Designing a minibinder for a Chloroflexota glutaredoxin family protein

The site on this glutaredoxin family protein from Chloroflexota poses a mixed chemical problem. Its helices and loops present greasy side chains beside polar ones and stretches of loop backbone. A binder has to shield the nonpolar surface from water without leaving buried polar groups short of hydrogen-bond partners.

Target sequence: MPEVILYRQAACAACGPVERFLRERGVPFVSKDIGADPQALEEFVRLGYLSTPVTVIDGTPVPGFQPKRLAQLLQRAAEREGG

Starting binder, 94 residues: PSLREKIREILREYRRKLRENARQFREKMRRLARAYARAVAAGGEGGGEDEESMSTAQVLRAMRDYILQQAGFAALLAEYYSRRIARAIREALA

Structure prediction before any mutation:
Amino acid sequence: MPEVILYRQAACAACGPVERFLRERGVPFVSKDIGADPQALEEFVRLGYLSTPVTVIDGTPVPGFQPKRLAQLLQRAAEREGG
Amino acid sequence: PSLREKIREILREYRRKLRENARQFREKMRRLARAYARAVAAGGEGGGEDEESMSTAQVLRAMRDYILQQAGFAALLAEYYSRRIARAIREALA
Repeated sequence: MPEVILYRQAACAACGPVERFLRERGVPFVSKDIGADPQALEEFVRLGYLSTPVTVIDGTPVPGFQPKRLAQLLQRAAEREGG
Repeated sequence: PSLREKIREILREYRRKLRENARQFREKMRRLARAYARAVAAGGEGGGEDEESMSTAQVLRAMRDYILQQAGFAALLAEYYSRRIARAIREALA
């Protein structure tokens, strides 16, 4: 089971598409709103990205909605966990 | 490092983030402007999620949403760095 964190804001057009992508694939994730959570904001600033969403899969960040990249990382994570 | 040096370092980091943010904003807006021009040339129609296949309506929405998102993030950065300066001051007075 990969560790998936989604960094988001309230005004975030591409966040919905990422969430839908993850839900359709049955991938549990932790959603962190950088506007509501000061710790999430600190984490996000340290990642070095300047807009949401950023999806972190087993420590690998994916900025924006990149369905091919997300699928690749989720597949690799599944292979590591169970083959 | 002195309090003055700590504040200078925090402000230097903040200015660096602002410059990076401005550069990425300009780059994204240029890309959306090109997407708009292409959509106009194609008759205003489209429907893909890629910038290259977007309709004029989709591009305008993306511009608005990106501008609003950028404004929100700039406010969060200002809040974050203000809190770091305040923390540095409190620690120096403790």

All structures and binding changes here come from computation, and none has been observed in an experiment.

At the start, the binder's second helix supplies most of the interface. Its Phe73, Leu76 and Tyr80 cover a largely hydrophobic patch, Gln69 hydrogen-bonds to target Thr52, and Asp65 rests on target Ala13. From the first helix, Gln24 meets target Leu50. Each variant is compared with the parent sequence, meaning the best design so far.

What does L76F, in the binder's second helix, do? Prediction: binding is about unchanged. Leu76 lies against target Ile34, Gly35 and Leu41. The phenyl ring keeps these contacts and adds target Gln9, while binder Asn21 gains a hydrogen bond to the target's Leu50 backbone. Either hydrophobic side chain seems to cover this patch adequately, and the parent sequence stays.

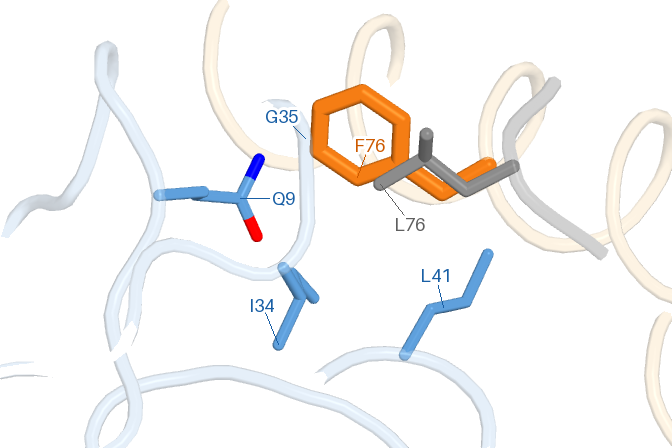
L76F beside target Gln9, Ile34, Gly35 and Leu41, with the old side chain gray, the new one orange and the target's residues blue. Here and below, any dashes link polar atoms that lie close in one sampled model; the discussion ignores those that don't recur across predictions.

How does Q69Y, in the same helix, fare? Prediction: the variant is a poorer predicted binder and is set aside. Gln69 touches target Ala11 and hydrogen-bonds to both the side chain and the backbone of target Thr52. With tyrosine, the binder cannot be placed reliably. A rigid ring probably cannot reproduce the bonds of a flexible amide.

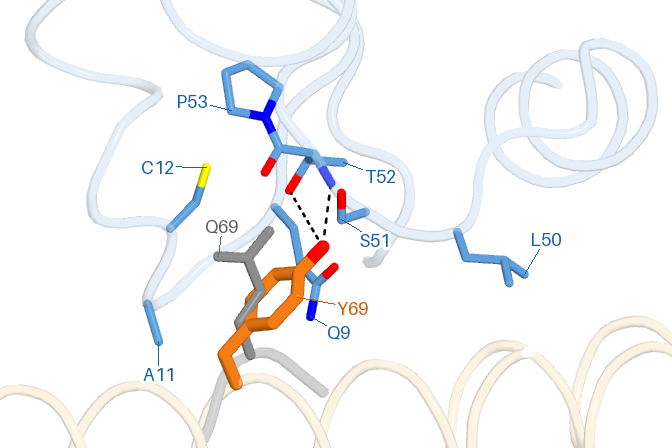
Q69Y with target Ala11, Cys12, Ser51 and Thr52 among its neighbors.

Does E20D, which shortens an acidic side chain in the first helix, matter? Prediction: the edit is harmless but brings no gain, so it is not kept. Glutamate and aspartate both only graze target Leu50, which suggests that little depends on this side chain's length.

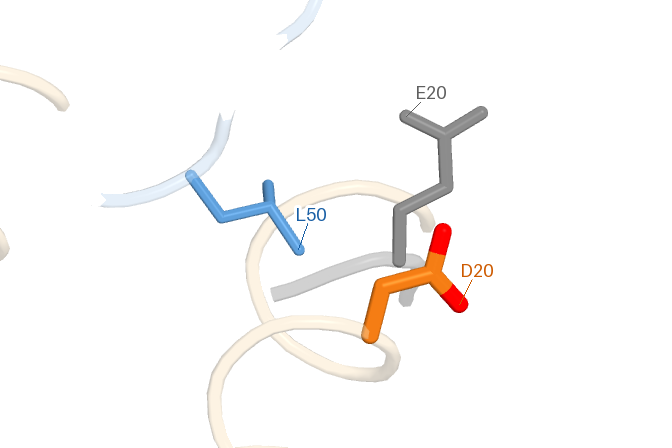
E20D near target Leu50.

What follows from the charge reversal K17E in the first helix? Prediction: it is harmful, and Lys17 stays. The lysine only brushes target Val45 and Gly48, yet the glutamate variant has no dependable modelled pose. Such faint contacts do not explain the loss. The new charge may disturb the binder's own helices or its electrostatic match with the target.

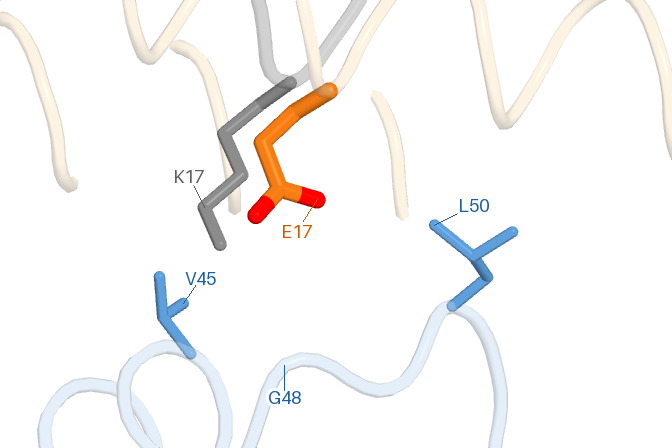
K17E near target Val45, Gly48 and Leu50.

What happens when A78F puts a ring in the second helix? Prediction: this variant is a better predicted binder and becomes the parent sequence. Neither Ala78 nor Phe78 holds a lasting contact with the target, so the contacts offer no explanation. An effect on packing within the binder is one possibility.

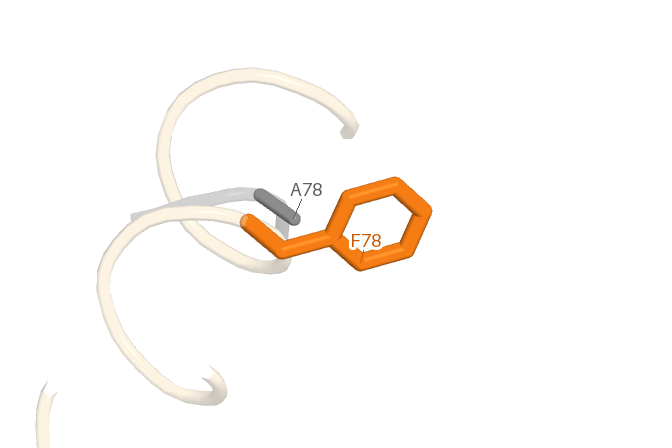
A78F, with no target residue close enough to be drawn.

How does the binder take Q24E, an amide turned into an acid in the first helix? Prediction: the edit is neutral and is not adopted. Gln24 and Glu24 both lean on target Leu50. The contact plausibly depends on the carbon stem they share more than on the polar tip.

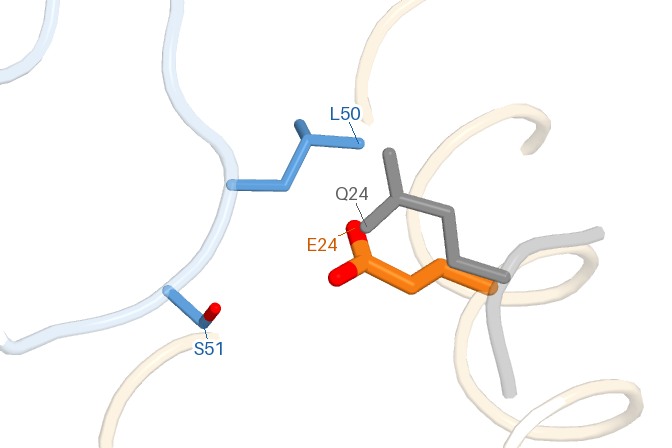
Q24E beside target Leu50 and Ser51.

What is the effect of Y81H in the second helix? Prediction: it makes a poorer predicted binder, so tyrosine remains. Tyr81 lightly touches target Val45, whereas the smaller, more polar histidine keeps no consistent contact. Lost cover at the edge of the hydrophobic patch may contribute, though the original contact is slight.

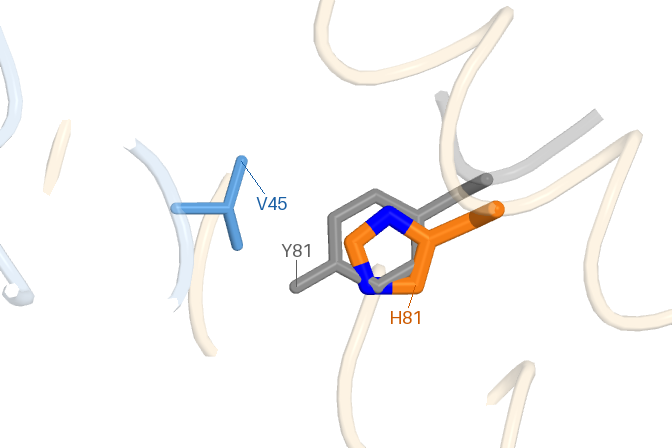
Y81H near target Val45.

What comes of F73M, which trades a ring for a flexible chain in the second helix? Prediction: the edit is helpful and joins A78F in the parent sequence. Phe73 sits against target Ile34, Phe44 and Leu50. Methionine keeps Phe44 and Leu50 but lets go of Ile34, and binder Leu77 now settles against target Leu50. A slender, adaptable side chain may let the helix seat better.

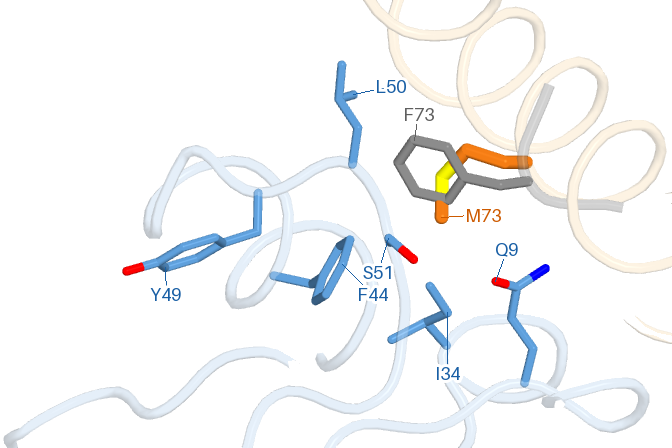
F73M among target Ile34, Phe44, Leu50 and Ser51.

How does M73I compare at the same position? Prediction: the variant is a poorer predicted binder, and methionine is retained. Isoleucine keeps target Leu50 and picks up target Gln9, but loses target Phe44. Binder Gln69 also loses a hydrogen bond to the target's Ala13 backbone. Phenylalanine and methionine both reach Phe44, so this shorter, beta-branched residue probably has the wrong shape despite being hydrophobic.

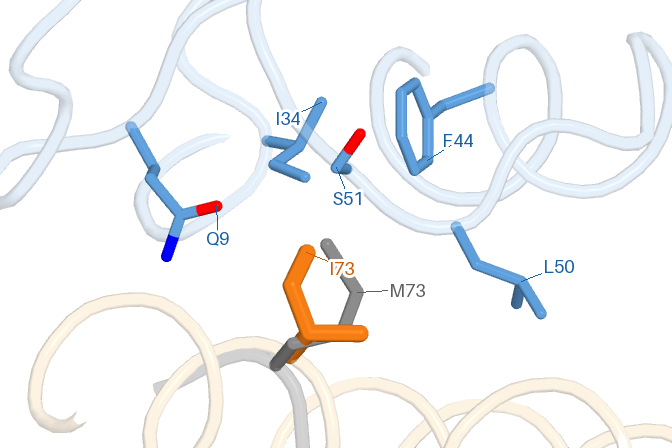
M73I among target Gln9, Ile34, Phe44 and Leu50.

What does T56V, in the second helix, change? Prediction: it makes no real difference, and the parent sequence stands. Swapping a hydroxyl for a methyl group preserves the shape, and neither residue is in sustained contact with the target.

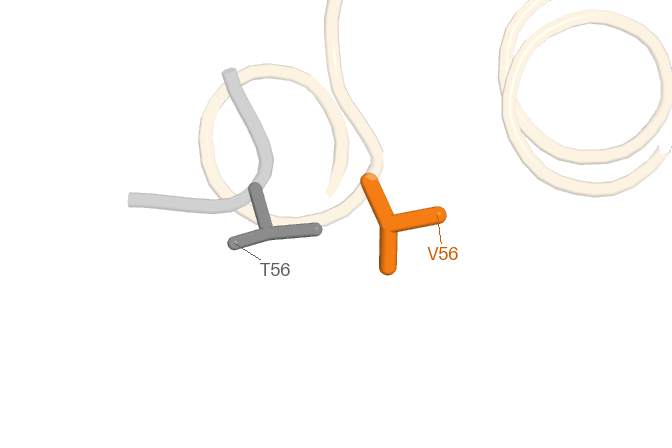
T56V, with no target residue within drawing range.

What about L76W, a return to position 76? Prediction: the edit is very harmful and is discarded. Leucine fits against target Ile34, Gly35 and Leu41, but with tryptophan the computed complex becomes uncertain. Since phenylalanine is tolerated here, aromatic character is unlikely to be the trouble. The larger indole probably exceeds the available room.

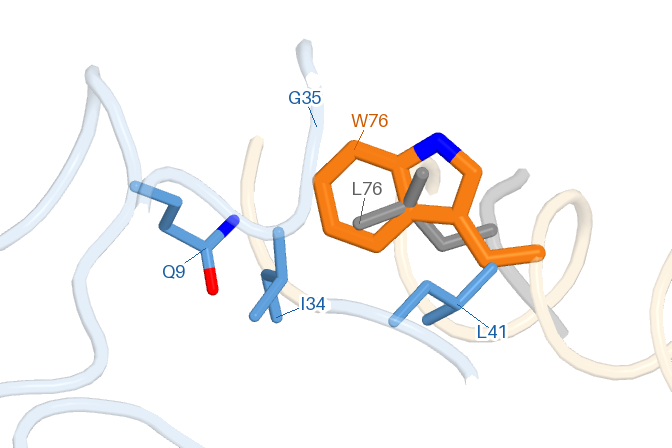
L76W beside target Gln9, Ile34, Gly35 and Leu41.

How does N21F, in the first helix, turn out? Prediction: the variant is a much better predicted binder and becomes the parent sequence, keeping F73M/A78F. Asn21 hardly reaches target Leu50, whereas Phe21 presses against it. Binder Gln70 gains hydrogen bonds to the target's Leu50 backbone and Ser51, and binder Met73 reaches target Ile34, although binder Gln69 gives up a bond to target Thr52. Burying the leucine under a ring likely helps directly and may steady the neighboring polar contacts.

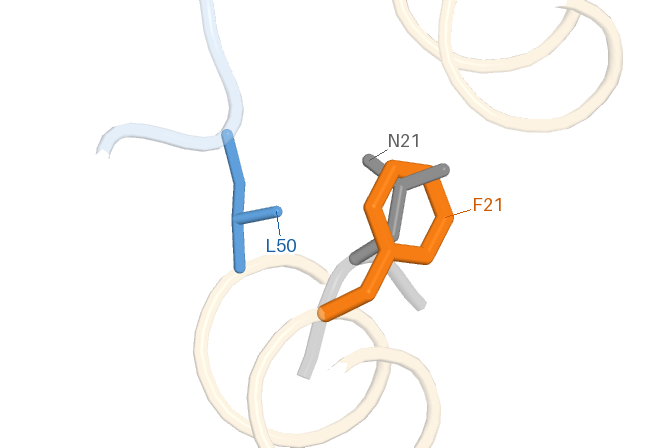
N21F beside target Leu50.

What results when L77R places a charge in the second helix? Prediction: this is a far poorer predicted binder, so Leu77 stays. Arginine replaces leucine's nonpolar contact with target Leu50 by a hydrogen bond to that residue's backbone. Binder Gln69 regains its bond to target Thr52 but loses one to target Ser51. Binder Phe21 and Gln70 both lose their hold on Leu50. The charged group appears to break up a hydrophobic cluster, a cost the new bonds do not repay.

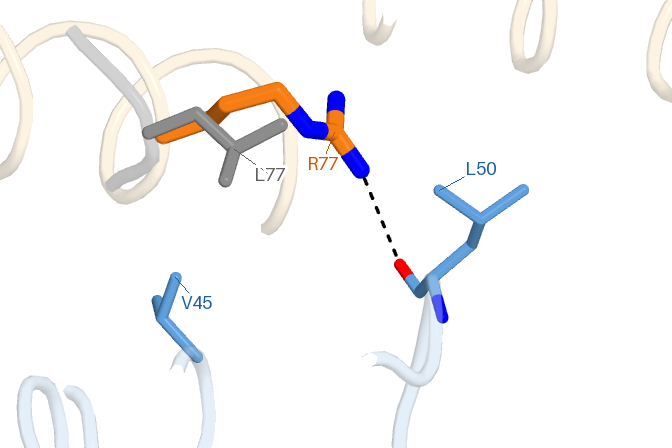
L77R near target Val45 and Leu50.

What does G72E, which adds an acidic side chain to the second helix, do? Prediction: binding stays about level, and the edit is not carried forward. Gly72 only skims target Gln9. Glutamate forms a hydrogen bond with it, but binder Gln70 loses its bond to target Ser51, and the changes may cancel.

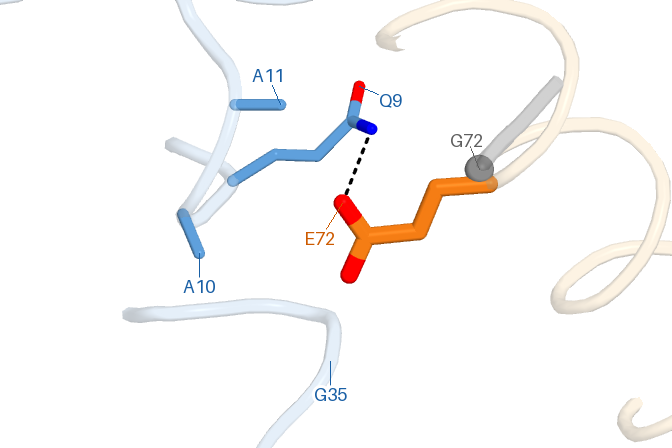
G72E near target Gln9, Ala10, Ala11 and Gly35.

And G72A at the same position? Prediction: it is harmless, with no gain to earn it a place. Like glycine, alanine makes only glancing contact with target Gln9. Alanine generally favors helices more than glycine does, but no benefit shows here.

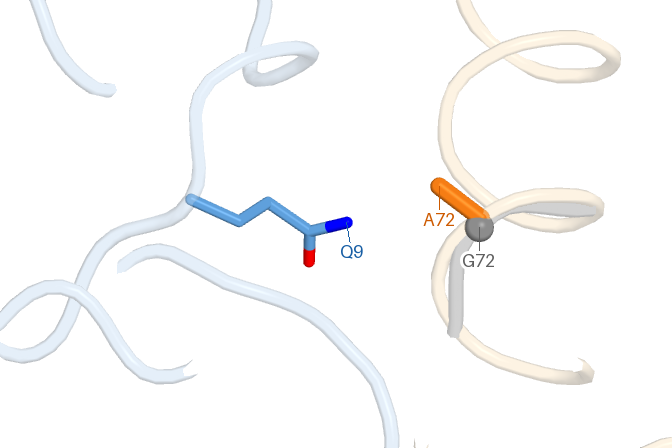
G72A near target Gln9.

How does Q70K, in the second helix, fare? Prediction: the variant is on a par with the parent sequence, which is kept. Lysine preserves glutamine's hydrogen bonds to the target's Leu50 backbone and Ser51, suggesting that either long donor can serve. Elsewhere, binder Asp65 gains contact with target Ala13, while binder Phe21 slips off target Leu50 and binder Gln69 loses target Cys12 and its bond to the Ala13 backbone.

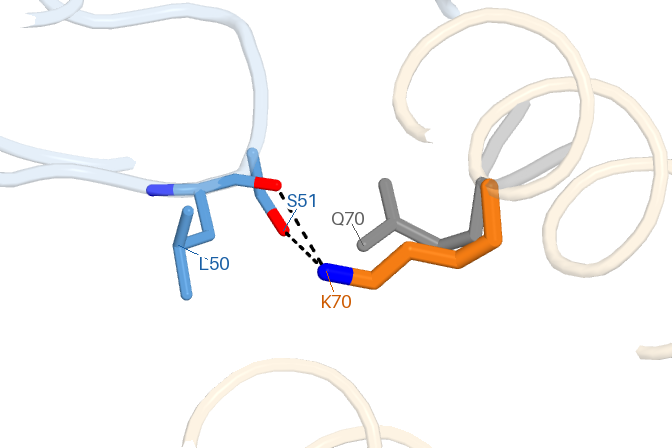
Q70K beside target Leu50 and Ser51.

The best design overall carries N21F/F73M/A78F. It is a far better predicted binder than the starting design, and its interface is modelled with confidence.

Final sequence: PSLREKIREILREYRRKLREFARQFREKMRRLARAYARAVAAGGEGGGEDEESMSTAQVLRAMRDYILQQAGMAALLFEYYSRRIARAIREALA

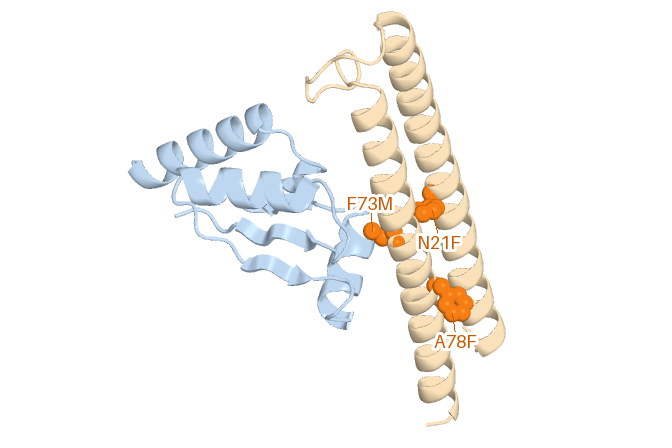
The whole final complex, with the target pale blue, the binder pale orange and the side chains that differ from the start as orange spheres.

The predictions favor a binder that surrounds target Leu50 with nonpolar side chains: an aromatic ring at binder position 21, leucine at 77 and a flexible methionine at 73, which also reaches target Ile34 and Phe44. Position 76 suits leucine or phenylalanine against target Ile34, Gly35 and Leu41. Binder Tyr80 covers target Leu41, Glu42 and Val45, and binder Arg83 meets target Pro38, though neither is varied here.

Beside this patch, the predictions favor long polar side chains: glutamine at binder position 69 to bond with the target's loops around Ala13, Ser51 and Thr52, and glutamine or lysine at 70 for the Leu50 backbone and Ser51. They also prefer binder Lys17, Phe78 and Tyr81, for reasons the contacts leave unclear. Binder positions 20, 24, 56 and 72 tolerate the substitutions tried. The predictions argue against tyrosine at 69, isoleucine at 73, glutamate at 17, histidine at 81 and, most strongly, an oversized tryptophan at 76 or a charged arginine at 77.